Nanobody design against an MSMEG_0570 family protein

The target is an MSMEG_0570 family nitrogen starvation response protein from Burkholderiales.

Target sequence: MPVTHFRVRWPDGEEADCYSPSSVVTGFFTPGEAYALADFVARSREALGLASERVRAKYGYACSAAMDQLAQIEDRAGRFGDVPEAAVTVIGFR

Starting nanobody, numbered sequentially along the chain, as is the target: QVQLVESGGGLVQAGGSLRLSCAASGSTLSTRSVGWYRQAPGKQRELVAAIFSTGNTIYADSVKGRFTLSRDNAKNTVYLQMNSLKPEDTAVYYCNVDFNPHYWGQGTQVTVSS

The two are predicted to dock like this:
């Protein structure tokens, strides 16, 4: 499964590359689209969960990197919990 | 903390139908992905079907056209309708939230006799 990164812009304007062990993440986001913070976190949880499951099905072990990435996303999102209408833009994939 | 209870398993003849239920407490399933897995003796647990918060579904090739996922938000429950059952579908079936590898219920046994 090809490792895929999704580049995002957080509500404060900072950009980050988020890791996924599988290209399934491309089915959860549209490049250039902004997502409400809660929606972005929910999509990330689903995408990284599925990506980790595909690693487990193929190799017999859960992908700790996918779960670590999800934890980082959830932690970062928590910093914007009191920002009204906070949104995260998914810039694209590589 | 999410608690999951699987139910609806049983003994059925090949060609028959069963509906499995995954009921949750401690979390609202409508905002989560829910996957159904199965594990037969001596085999790895495998993903059978999943429903995402968007309503989209995926199915393993071995069950496409025979199994259907649905969600009842009023009951906070996800159903797996299993039609045209085969002996190869015999397994313990588990539901799972957000593909979390650390949380599994006791499962529900499905036995399909020939």
């Amino acid at each position: 499964m090809p490792v895929t990164h999704f580049r995002v812009r957080w509500p404060d304007g900072e950009e980050a590359d988020c890791y996924s062990p599988s290209s399934v993440v491309t089915g959860f986001f549209t490049p250039g689209e902004a997502y409400a913070l809660a929606d972005f976190v929910a999509r990330s949880r689903e995408a990284l969960g599925l990506a980790s499951e595909r690693v487990r099905a193929k190799y017999g072990y859960a992908c700790s990197a996918a779960m670590d990435q999800l934890a980082q996303i959830e932690d970062r999102a928590g910093r914007f919990g009191d920002v009204p209408e906070a949104a995260v833009t998914v810039i694209g994939f590589r | 903390q999410v608690q999951l209870v699987e139910s609806g398993g049983g003994l059925v003849q090949a060609g028959g139908s069963l509906r499995l239920s995954c009921a949750a407490s401690g979390s609202t399933l409508s905002t989560r992905s829910v996957g159904w897995y199965r594990q037969a003796p001596g085999k790895q647990r495998e993903l059978v079907a999943a429903i995402f918060s968007t309503g989209n579904t995926i199915y393993a090739d071995s069950v496409k056209g025979r199994f259907t996922l649905s969600r009842d938000n009023a009951k906070n429950t996800v159903y797996l309708q299993m039609n045209s059952l085969k002996p190869e579908d015999t397994a313990v079936y588990y539901c799972n939230v957000d593909f979390n590898p650390h949380y599994w219920g006791q499962g529900t046994q499905v036995t399909v006799s020939s």

All structures and outcomes here are computed predictions, and none has been checked by experiment.

Trial 1 makes the mutation S53R in the binder's CDR2, and the variant scores far below the starting design. Ser53 hydrogen-bonds to target Glu46 through both backbone and side chain, whereas with arginine the complex cannot be modelled reliably. A positive charge might seem to suit a glutamate, but the long side chain probably cannot fit where serine does.

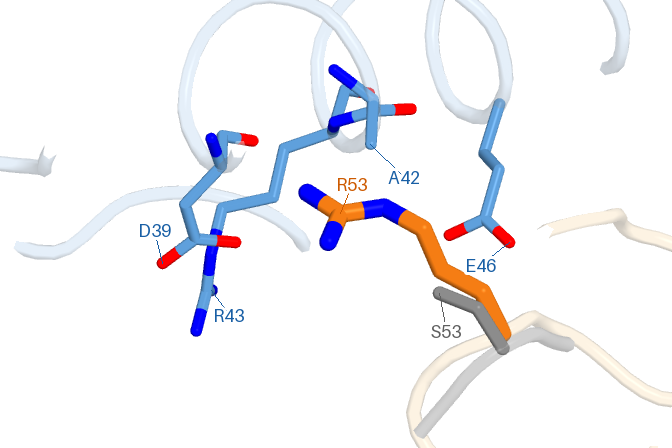
S53R laid onto the earlier pose, with the old side chain gray, the new one orange, and target Asp39, Ala42, Arg43 and Glu46 blue. These views use one predicted model apiece and draw its polar contacts as dashes; the text goes by what most predictions agree on, which may be fewer bonds.

Trial 2 makes T28S in CDR1, and predicted affinity is essentially unchanged. Neither threonine nor serine keeps a steady contact with the target. Elsewhere, binder Leu47 settles against target Glu53, to no evident benefit, and the starting design is kept.

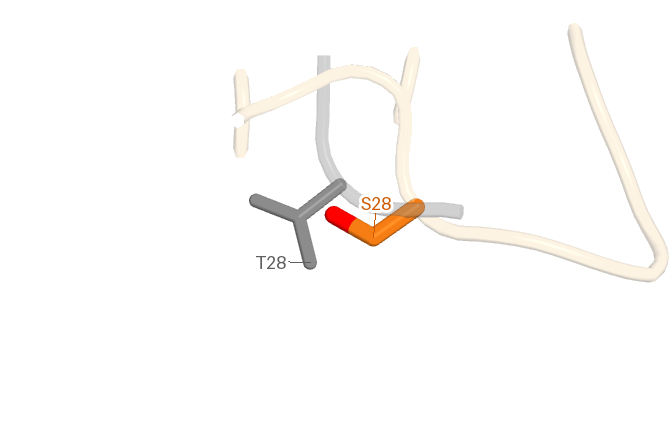
T28S, with no target residue near enough to be drawn.

Trial 3, S53K, is far inferior to the starting design by the score. The hydrogen bonds from binder Ser53 to target Glu46 give way to an uncertain binding arrangement. As with arginine, a long positive side chain appears unable to replace a short hydroxyl.

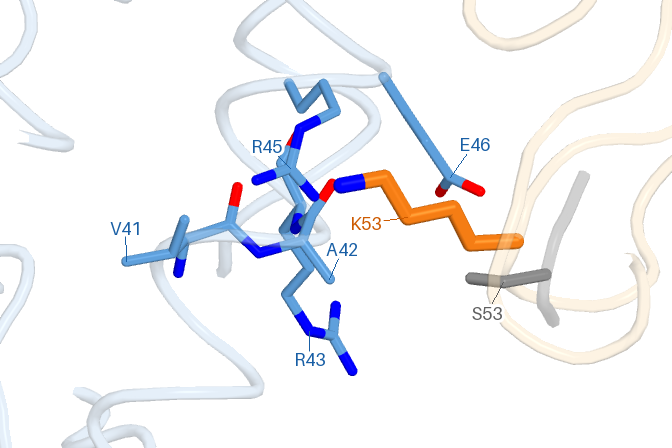
S53K laid onto the earlier pose, near target Val41, Ala42, Arg43, Arg45 and Glu46.

Trial 4 combines T54I in CDR2 with P101D in CDR3, and predicted affinity is higher. Thr54 has no lasting target contact, while Ile54 packs against target Phe28 and Arg43, plausibly matching its hydrocarbon to the ring and the arginine's aliphatic stem. Pro101 rests on target Ala62, a contact that Asp101 gives up. Binder Phe52 also gains contact with target Leu50, and binder Arg45 loses a backbone hydrogen bond to target Arg56. Although the new packing is a likely contributor, the two mutations cannot be credited separately. Both are carried forward.

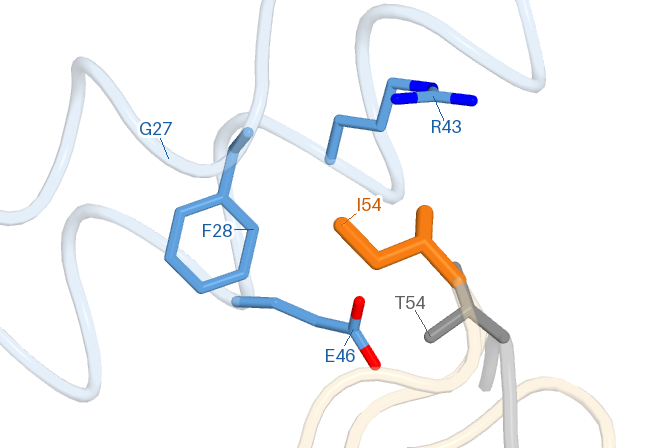
T54I beside target Gly27, Phe28, Arg43 and Glu46.

With F52K in CDR2, trial 5 scores far below the best design so far. Binder Phe52 lies against target Phe28, Glu46 and Leu50, and the lysine variant has no dependable placement. A flexible, charged chain is presumably a poor substitute for a flat ring on this largely nonpolar patch.

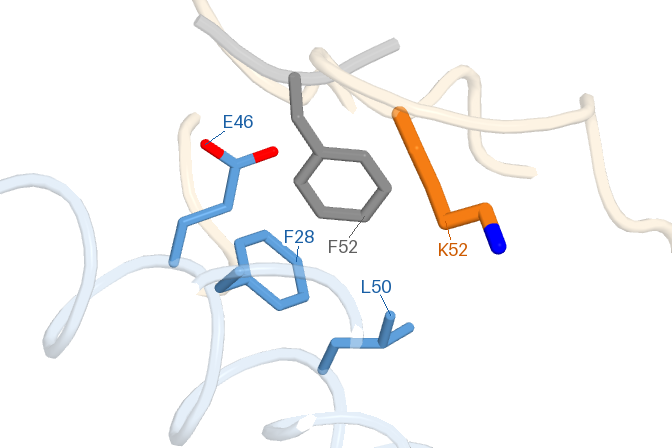
F52K beside target Phe28, Glu46 and Leu50.

Trial 6 makes N56M, also in CDR2, and is superior by the score. Asn56 only grazes target Gly27 and Phe28, whereas Met56 packs against Phe28. Its longer, nonpolar side chain probably covers the aromatic ring better than a polar amide can. Met56 joins the best design so far.

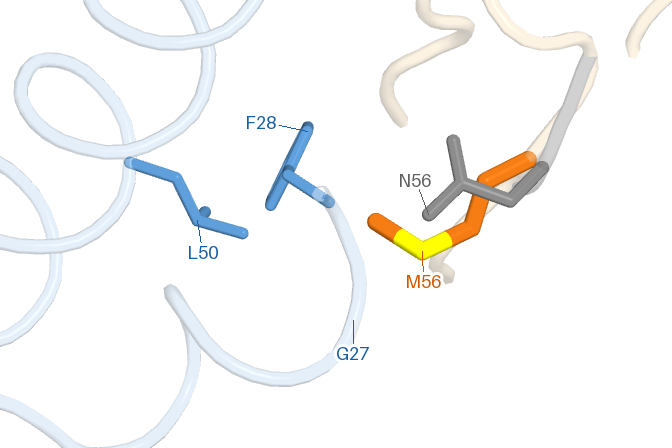
N56M beside target Gly27, Phe28 and Leu50.

Trial 7 introduces F52E, and predicted affinity is much lower. The ring that bridges target Phe28, Glu46 and Leu50 is gone, and no convincing complex emerges. Glutamate may be repelled by Glu46, but since lysine fares similarly, losing the hydrophobic ring is the simpler explanation.

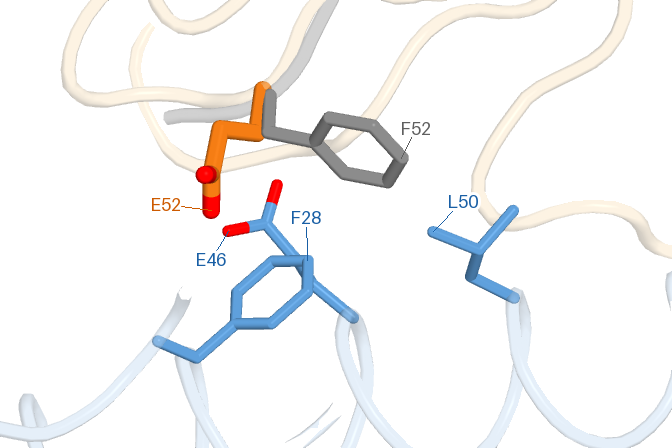
F52E laid onto the earlier pose, near target Phe28, Glu46 and Leu50.

Trial 8 pairs T31A in CDR1 with I54W and scores far below the best design so far. Binder position 31 has no stable target contact before or after. Trp54 touches target Phe28 and Arg43 just as isoleucine does, while binder Ser33 loses a backbone hydrogen bond to target Glu46. The bulky indole may shift the neighboring loops, though an effect of T31A cannot be excluded.

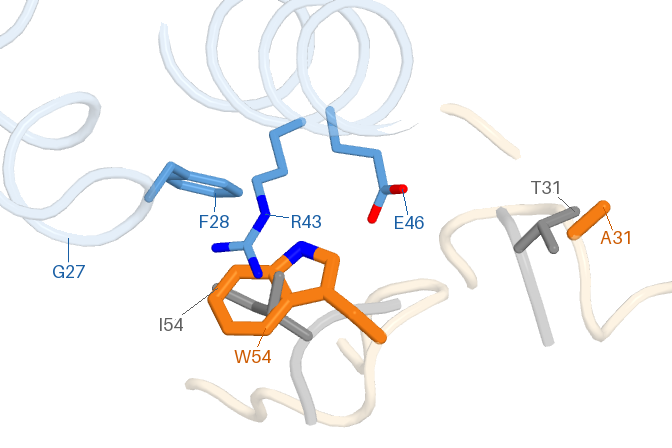
I54W and T31A, with target Gly27, Phe28, Arg43 and Glu46.

Trial 9 makes I54Y and I58L, both in CDR2, and is greatly inferior by the score. Tyr54 keeps isoleucine's contact with target Phe28 but not with Arg43. Leu58 sits on target Leu50 as Ile58 does, and the backbone hydrogen bond from binder Ser33 to target Glu46 disappears again. Together with trial 8, this suggests that large aromatics fit poorly at position 54, although neither is tested alone.

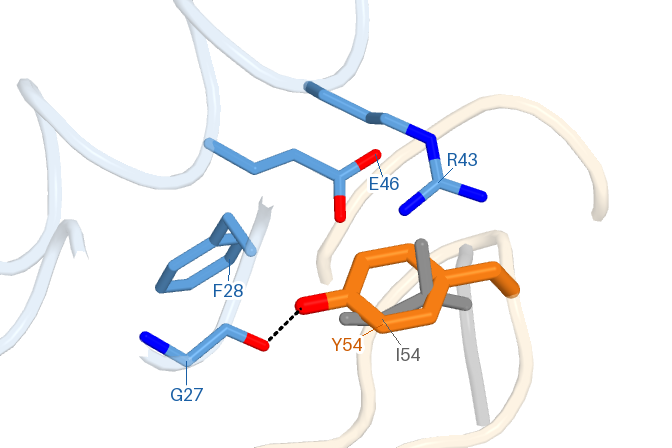
I54Y beside target Gly27, Phe28, Arg43 and Glu46.

For trial 10, which combines F52Q with D98W in CDR3, predicted affinity is far lower. Beforehand, binder Phe52 covers target Phe28, Glu46 and Leu50, and binder Asp98 lies against target Arg45. Afterwards the nanobody's position is too uncertain to assign contacts. Losing the phenylalanine could be enough, given the other replacements there, so the trial says little about tryptophan at 98.

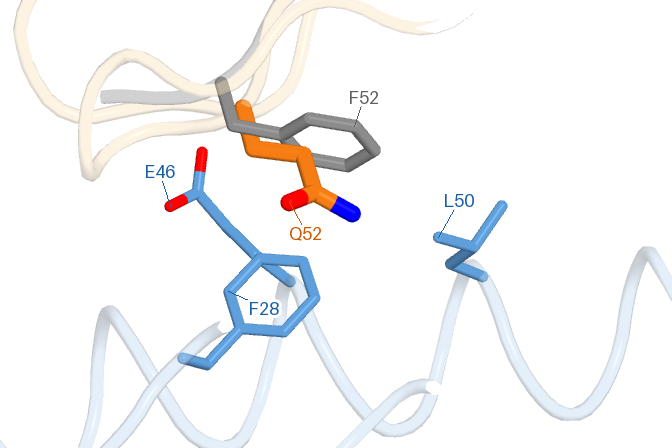
F52Q laid onto the earlier pose, near target Phe28, Glu46 and Leu50.

Trial 11 changes two CDR3 neighbors, D98L and F99Q, and scores far below the best design so far. Asp98 offers a negative charge beside target Arg45, and Phe99 rests on target Gly49, Leu50 and Glu53, where the glycine likely leaves room for a ring. The variant removes both charge and ring and yields no reliable binding geometry. Either loss could be responsible.

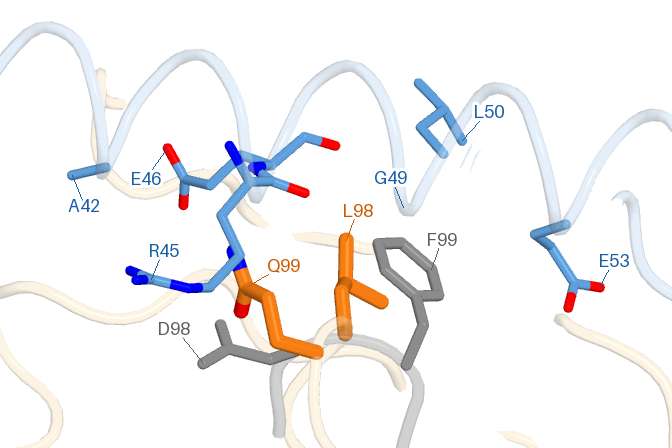
F99Q and D98L laid onto the earlier pose, near target Ala42, Arg45, Glu46, Gly49, Leu50 and Glu53.

Trial 12 restores two starting residues through I54T and D101P, and predicted affinity is lower. Ile54 packs on target Phe28 and Arg43, while Thr54 merely brushes Arg43. Neither aspartate nor proline at binder position 101 holds a target contact here. This points toward isoleucine as the useful member of the pair, but the two again change together, so that remains an inference.

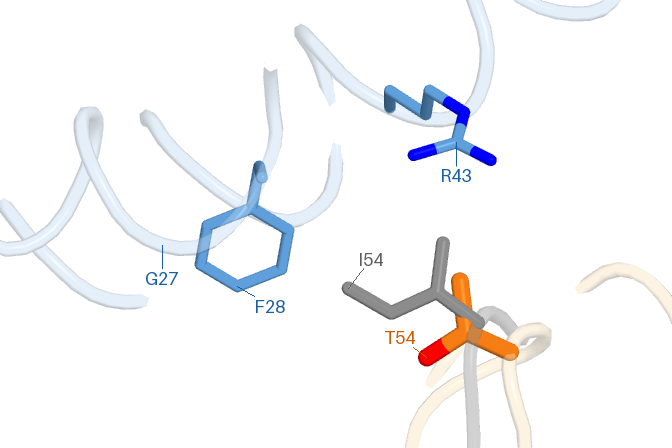
I54T beside target Gly27, Phe28 and Arg43.

R32W in CDR1, tried in trial 13, is inferior by the score. Arginine and tryptophan both make only marginal contact with target Glu46, so the ring adds no real packing. Farther away, the binder's framework Tyr37 loses its hydrogen bond to target Glu53. That loss may matter, but the contacts do not show how the mutation causes it.

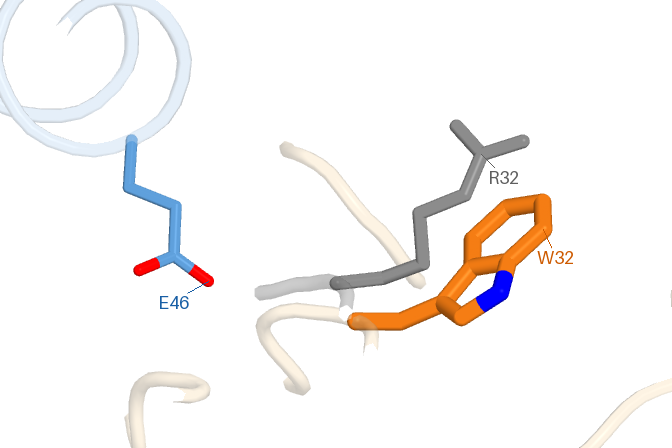
R32W beside target Glu46.

Trial 14 makes S53D and scores far below the best design so far. Serine's hydrogen bonds to target Glu46 are replaced by a complex that cannot be placed with confidence. Aspartate would bring a like charge to the glutamate. Since positive residues also do badly, the site seems to need a small, neutral hydrogen-bond donor.

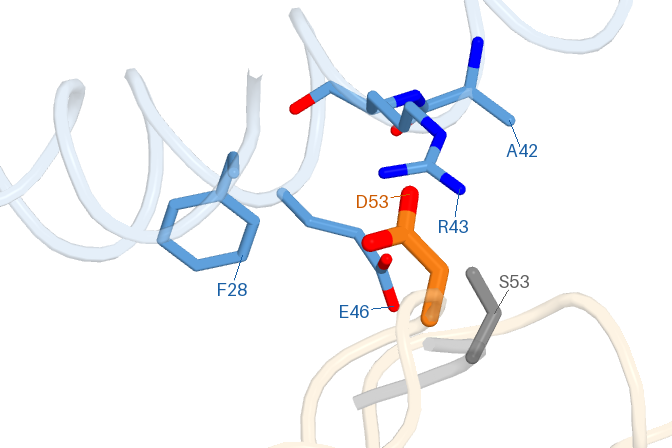
S53D laid onto the earlier pose, near target Phe28, Ala42, Arg43 and Glu46.

Trial 15 makes S33A in CDR1, and predicted affinity is higher. Ser33 packs on target Glu46 and forms a backbone hydrogen bond with it, while Ala33 keeps only the packing. Binder Arg45 regains its backbone hydrogen bond to target Arg56, although binder Asp98 now lies near the like charge of target Glu46. Dropping the hydroxyl may let the nanobody seat more comfortably, but these mixed changes offer no clear explanation. Ala33 is carried forward.

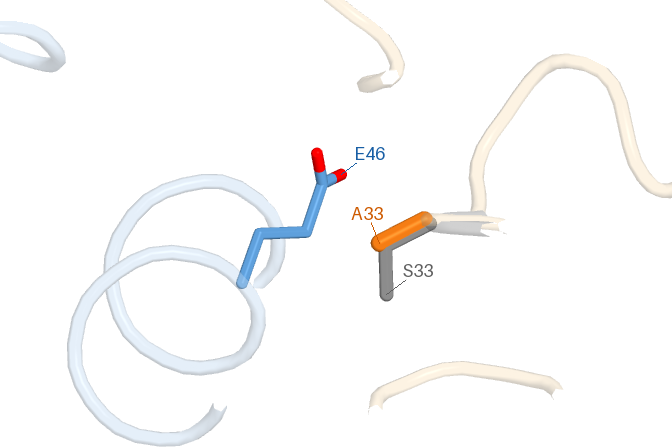
S33A beside target Glu46.

Trial 16, D98E, scores below the best design so far. Asp98 packs against target Arg45, whereas Glu98 loses that contact and stays close to the negative charge of target Glu46. The extra methylene apparently positions the carboxylate less well. Binder Ala33 gains a backbone hydrogen bond to Glu46, which is not enough to compensate, and Asp98 stays.

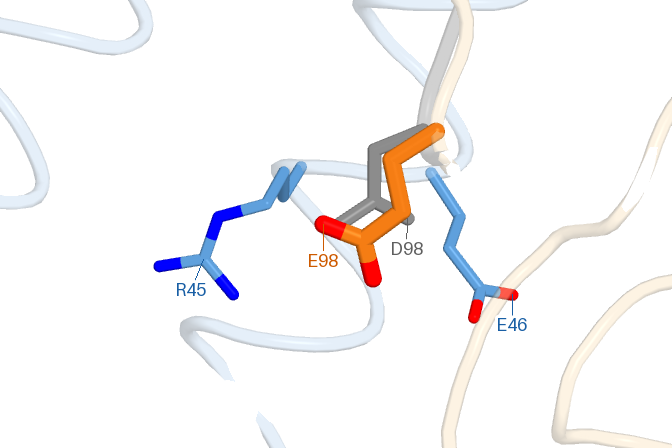
D98E beside target Arg45 and Glu46.

The best design overall comes from trial 15 and carries S33A, T54I, N56M and P101D. Its interface is modelled with confidence, and its predicted affinity is far higher than that of the starting nanobody.

Final sequence: QVQLVESGGGLVQAGGSLRLSCAASGSTLSTRAVGWYRQAPGKQRELVAAIFSIGMTIYADSVKGRFTLSRDNAKNTVYLQMNSLKPEDTAVYYCNVDFNDHYWGQGTQVTVSS

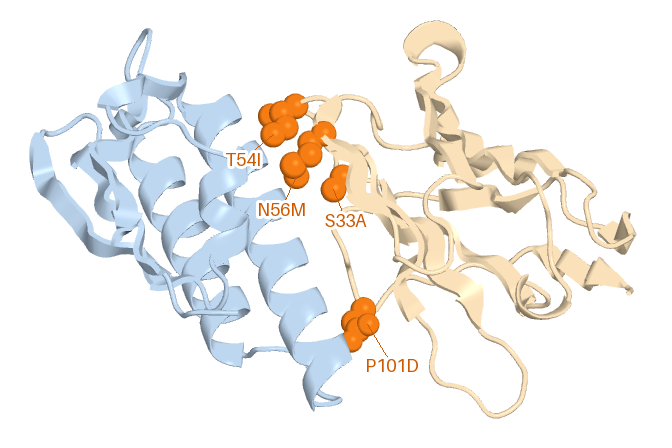
The final complex, with the target pale blue, the binder pale orange, and side chains that differ from the start shown as orange spheres.

Against this helical surface, the predictions favor nonpolar cover for target Phe28 and Leu50. Binder Phe52 spans both, Ile54 and Met56 add packing on Phe28, and Ile58 and Phe99 meet Leu50. Around target Glu46 they favor small binder residues, with Ser53 for hydrogen bonding and Ala33 for packing. Beside target Arg45, the short Asp98 is preferred to glutamate. The framework completes the modelled interface, with binder Tyr37 and Leu47 on target Glu53 and binder Arg45 at target Arg56.

The predictions disfavor charge of either sign at binder positions 52 and 53, even beside an oppositely charged target residue, and also tryptophan at 32. Less certainly, because the evidence comes from paired mutations, they argue against large aromatics at 54 and against replacing Asp98 and Phe99 together.